Substitutions in a nanobody against Nocardia nitroreductase

The target is a nitroreductase from Nocardia: MERIFAGLNASLYRVSGGKLGGRLGKAPILLLTTVGRKSGQRRTSPLLYRQEGDRYLIAGSHRGTPTHPDWVLNLRANPDAEVQINSKTIPVTATELSPAERDAAWPGLDAMYPSFADYRSKTDRTIPIFALVPRSDGSAGPR

The starting binder is a nanobody, numbered sequentially along its chain: DVQLQASGGGSVQAGGSLRLSCVASQNIPSNANVGWYRQVPGSQRERVALIAYGNIKYAGSVEGRFTISRDNAKNSIYLQMNNLKPEDSAVYYCRAVFYREYWGQGTQVTVSS

The predicted pose of the binder on its target:
């Protein structure tokens, strides 16, 4: 399971336009590119997502480990990012869901990928959910 | 839908101050990302200031001189601009991101030396 989110999977996704590594079962995957909060370098992660209207929901589950994945910390420091969804690259801005919005979002995410509920049971940290909203400012990513 | 109205621009001498305002036609959720951007003709729009849930960030060129704030009761986002420099001359745009991206129409700031 972890290997689907490894850097090799991101490379296969990127070169195939999402034909390789674009799903985990029925759950779709996007590539999220953030700016590293310490290095300033771009960091790309393959993530499960659920489309909700015009935005994409992603969860910082980190398979239920006690620490947030780096992309959570990167988005909190700089919410401007970029996603690749299949063959399309879309600049986005991340908005972290409020506790009420997060709680309301979990049933849909759990239906898509039931292991999310298991991940929440494995850790005391609150797993955050971000909404990725397409932006039109023309930037290829964060500045 | 949601509309953002930016105002408060104008001409000012270097060292002066301006306060930009951005009023939304509807409530802006407290977890929305709100910010100010600026653009000089021929250049890309640059982020000047941002409030993102739990964090406030500034561009290095304005840090210590500009202050972003919001007033939820008035559905407003502000940019207090102190110690203005000619390099700060630009069209300033407010932005809010929650359901989708919303932009104001811009307000011109001109700083003369």

None of these binders has been made or assayed, so every structure and binding effect is a prediction.

The first mutant changes F to E at position 98, in the binder's CDR3, and its predicted affinity falls relative to the starting design. F98 hydrogen bonds to target R55 through its backbone, whereas the mutant has no reliable pose. Glutamate could in principle make the same bond, so the new charge may be the problem. The starting design remains the parent, the best so far.

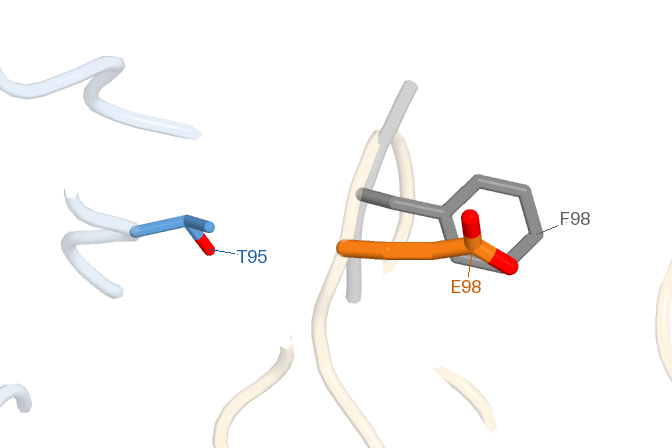
F to E at position 98 near target T95, with the old side chain gray, the new one orange and target residues blue. Here and below, any dashes link polar atoms that lie close in one sampled model; a bond that most other predictions lack is treated as absent in the text.

The binder is next changed by N to Q at position 55 in CDR2 and R to K at position 95 in CDR3, with no net effect on predicted binding. N55 hydrogen bonds to the backbone of target R76, and R95 makes a salt bridge to target D80 and a hydrogen bond to T93. Both replacements only graze the target, and binder R47 loses its bond to target N78. These links appear dispensable, but neither substitution is kept.

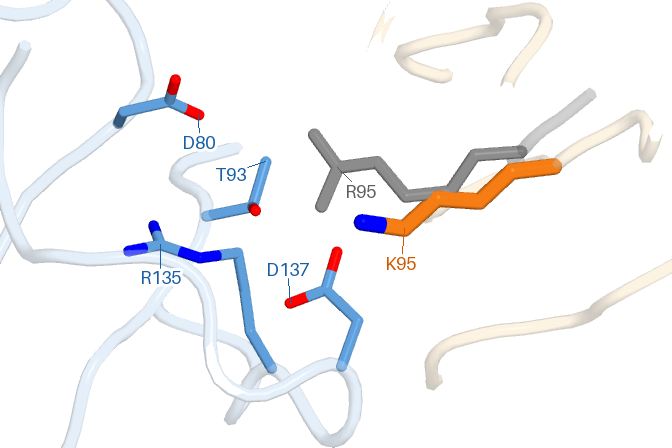
R to K at position 95, with target D80, T93, R135 and D137.

For N to F at position 33, in CDR1, the computed change in binding is a decrease. N33 lies against target P79 and hydrogen bonds to the backbone of A94. The mutant cannot be placed with confidence, perhaps because a phenyl ring is too bulky for this space.

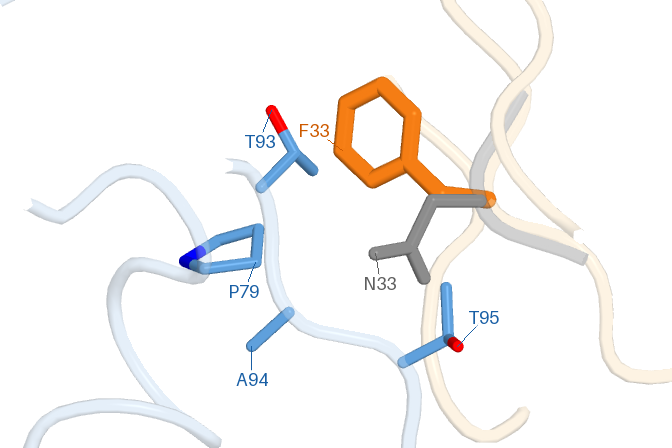
N to F at position 33, with target P79, T93, A94 and T95.

Consider A to D at position 32 in CDR1 with Y to R at position 53 in CDR2, a pair that tends to worsen modelled binding. A32 has no steady contact with the target, while Y53 rests on target E96. Arginine might seem a natural partner for that glutamate, yet no dependable pose emerges, and either new charge could be responsible.

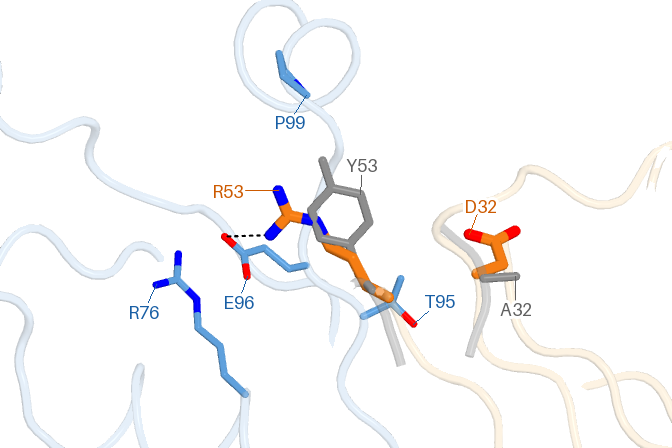
A to D at position 32 and Y to R at position 53, with target R76, T95, E96 and P99.

Put simply, R to K at position 95 with V to A at position 97, both in CDR3, is predicted to make the binder stick less tightly. In the parent, R95 pairs with target D80 and V97 packs against the strand residues T93 and V133. The mutant's pose is uncertain. Since K95 was tolerated earlier, the likelier cause is that alanine is too small to cover this patch.

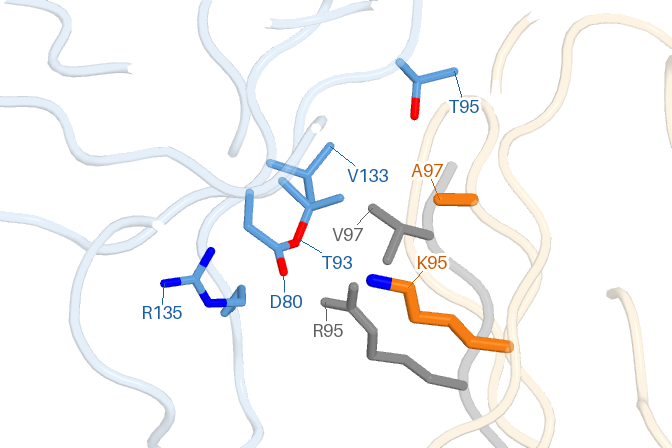
R to K at position 95 and V to A at position 97, with target D80, T93, T95, V133 and R135.

A mutant with N to T at position 31 in CDR1 and E to L at position 101 in CDR3 is built from the parent, and is expected to be the weaker binder. N31 hydrogen bonds to the target's E96 backbone and E101. The binder's own E101 lies against target R135 and hydrogen bonds to S136. No convincing pose remains, and with both polar anchors changed, their contributions cannot be separated.

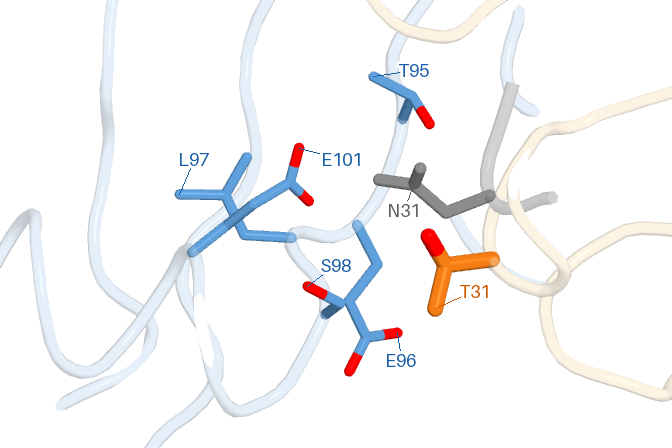
N to T at position 31, with target T95, E96, L97, S98 and E101.

With E to W at position 101 on the binder, predicted affinity drops below the parent's, and the model finds no settled pose. This lone substitution shows that the position matters. A carboxylate probably suits the hydrogen bond donors of target S136 and the nearby positive charge of R135 better than a large indole does.

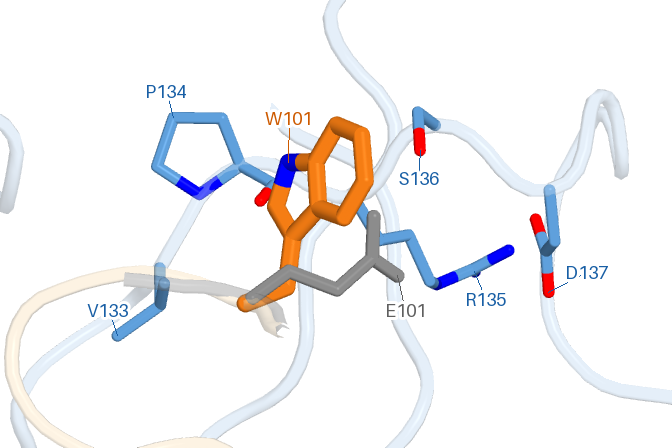
E to W at position 101, overlaid on the parent's pose, with target V133 through D137.

Changing F to S at position 98 leaves computed binding about where it was. The backbone bond to target R55 gives way to light contact with R55, T95 and V133, while binder Y99 now leans on R55. The aromatic ring therefore seems unnecessary, which suggests that glutamate's earlier cost came from what it added. The parent is unchanged.

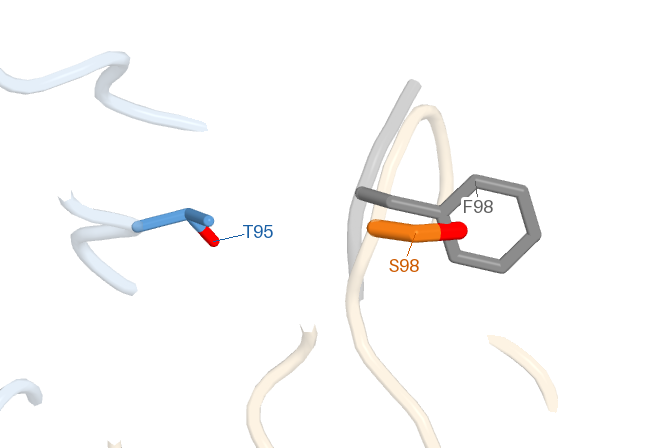
F to S at position 98, with target T95.

For V to Q at position 97 with R to H at position 100, both in CDR3, the forecast is a decrease in binding. The pair replaces the valine that covers target T93 and V133 and the arginine that forms a salt bridge with target D54, and yields no trustworthy pose. A preference for a compact, branched nonpolar residue at 97 would fit both mutants there, though neither isolates it.

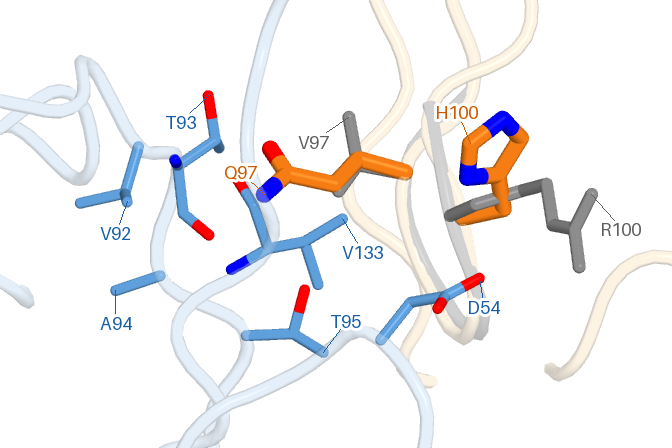
V to Q at position 97 and R to H at position 100, overlaid on the parent's pose, with target D54, V92 through T95, and V133.

Consider A to S at position 52 in CDR2, which tends to improve predicted binding. Serine sits against target P79 just as alanine does. The differences lie elsewhere: binder Y53 gains a hydrogen bond to target R76 and framework W103 gains one to S136, while R47 loses its bond to N78. The benefit may come from a small shift in how the binder sits. This mutant becomes the parent.

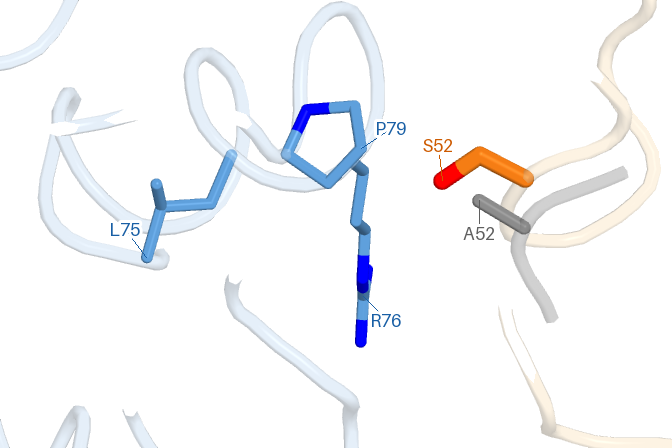
A to S at position 52, with target L75, R76 and P79.

G to H at position 54 with K to S at position 57, both in CDR2, is modelled to make the binder stick more tightly. Glycine has no steady contact, but histidine packs against target R76 and E96 and hydrogen bonds to E96. Serine gives up the bond from K57 to the target's A77 backbone, and binder S52 and Y53 lose contact with P79 and R76, respectively. Histidine's new contacts plausibly outweigh these losses, although it is not tried alone. Both substitutions are carried forward.

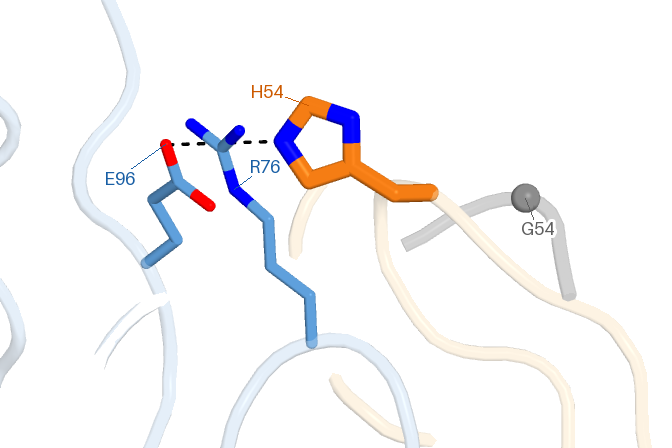
G to H at position 54, with target R76 and E96.

The next mutant carries N to Y at position 31 and N to E at position 55, and is predicted to be a far weaker binder than its parent. No credible pose is found. N55 now only brushes target R76 and A77, whereas N31 still bonds to target E96 and E101. Losing that small polar anchor is a reasonable explanation, but the added charge at 55 may contribute.

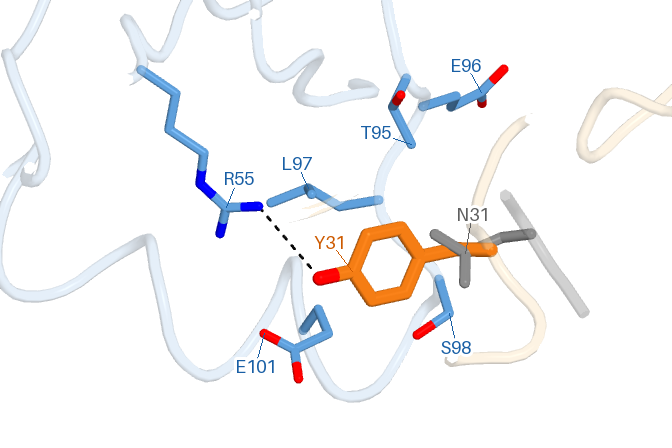
N to Y at position 31, with target R55, T95 through S98, and E101.

With R to Q at position 100 and E to D at position 101 on the binder, predicted affinity roughly matches the parent's. The salt bridge to target D54 becomes a hydrogen bond, and aspartate preserves the contacts with target R135 and S136, adding a bond to S136 from its own backbone. Binder H54 also gains a bond to target R76. Either acidic residue appears to serve at 101, and the parent stays.

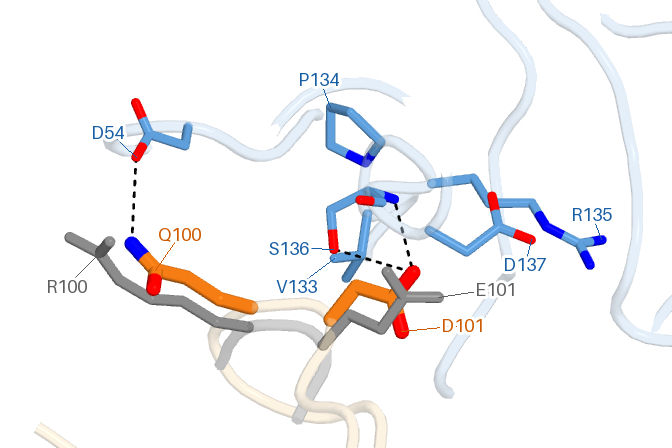
R to Q at position 100 and E to D at position 101, with target D54 and V133 through D137.

The binder is then changed by N to V at position 33 in CDR1 and Y to G at position 99 in CDR3, and what follows is a large predicted enhancement. Valine trades asparagine's bond to the target's A94 backbone for packing across P79, T93 and T95. Glycine only skims target R55, where tyrosine had packed. Framework Y37 now bonds to target D80 and packs against it and R135, while the R47 salt bridge to D80 and the backbone bonds of binder V97 and F98 disappear. Valine may fit where phenylalanine was too large, and glycine may let CDR3 relax, but the credit cannot be divided. Both enter the parent.

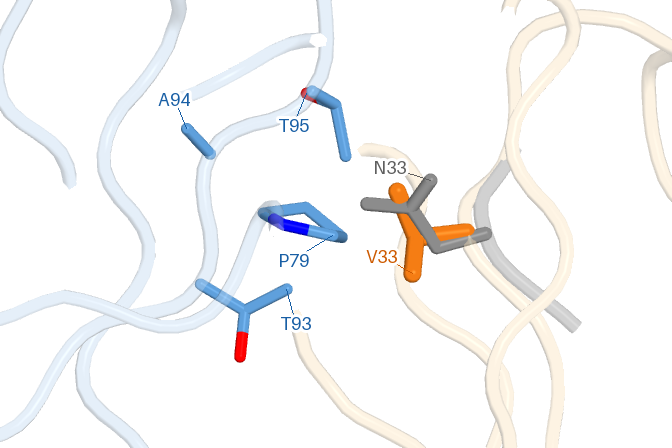
N to V at position 33, with target P79, T93, A94 and T95.

For N to M at position 31 with E to Y at position 101, the computed change in binding is a large decrease. The residues that hydrogen bond to target E96, E101 and S136 give way to bulkier, less polar ones, and the pose is no longer well defined. This agrees with the earlier losses at these positions, and the parent stands.

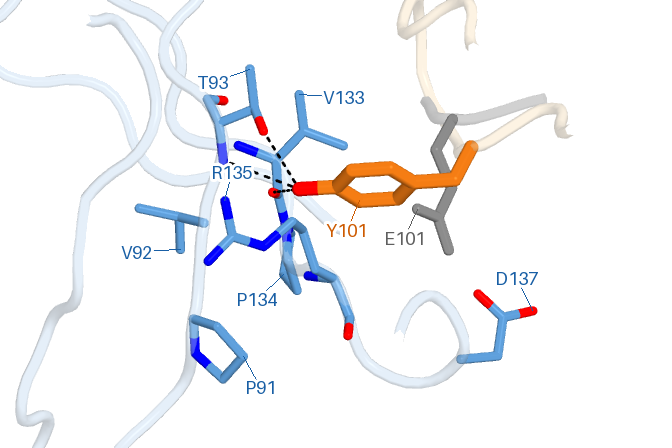
E to Y at position 101, with target P91, V92, T93, V133, P134, R135 and D137.

The best design overall carries V33, S52, H54, S57 and G99. It has a confidently modelled interface and is predicted to bind far better than the start: DVQLQASGGGSVQAGGSLRLSCVASQNIPSNAVVGWYRQVPGSQRERVALISYHNISYAGSVEGRFTISRDNAKNSIYLQMNNLKPEDSAVYYCRAVFGREYWGQGTQVTVSS

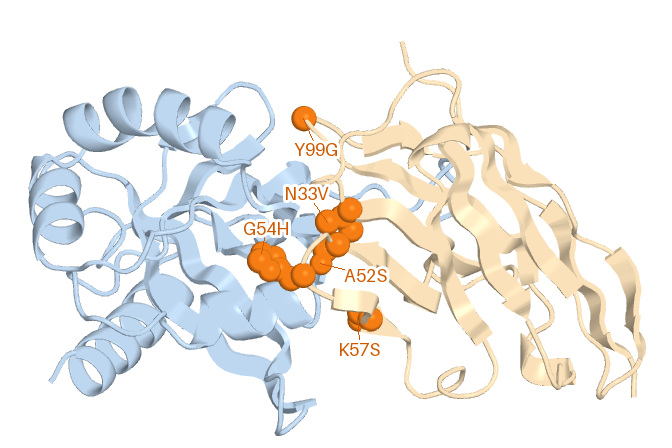
The final complex, with the target pale blue, the binder pale orange and the side chains that differ from the start as orange spheres.

The predictions favor a compact nonpolar center, with binder V33, L50 and V97 covering target P79, T93, T95 and V133. Polar contacts surround it: binder N31 with target E96 and E101, H54 with R76 and E96, Y37 with D80, R95 with T93, and W103 and an acidic residue at 101 with S136. They also favor serine at 52 and, as part of paired changes, serine at 57 and glycine at 99. Binder positions 95, 98 and 100 allow some latitude, accepting lysine, serine and glutamine, respectively, in the mutants tried.

The predictions argue against phenylalanine at binder position 33, glutamate at 98 and large nonpolar or aromatic residues at 101. Replacing N31 or V97, or adding charges at 32 and 53, also looks unfavorable, though that evidence comes only from double mutants.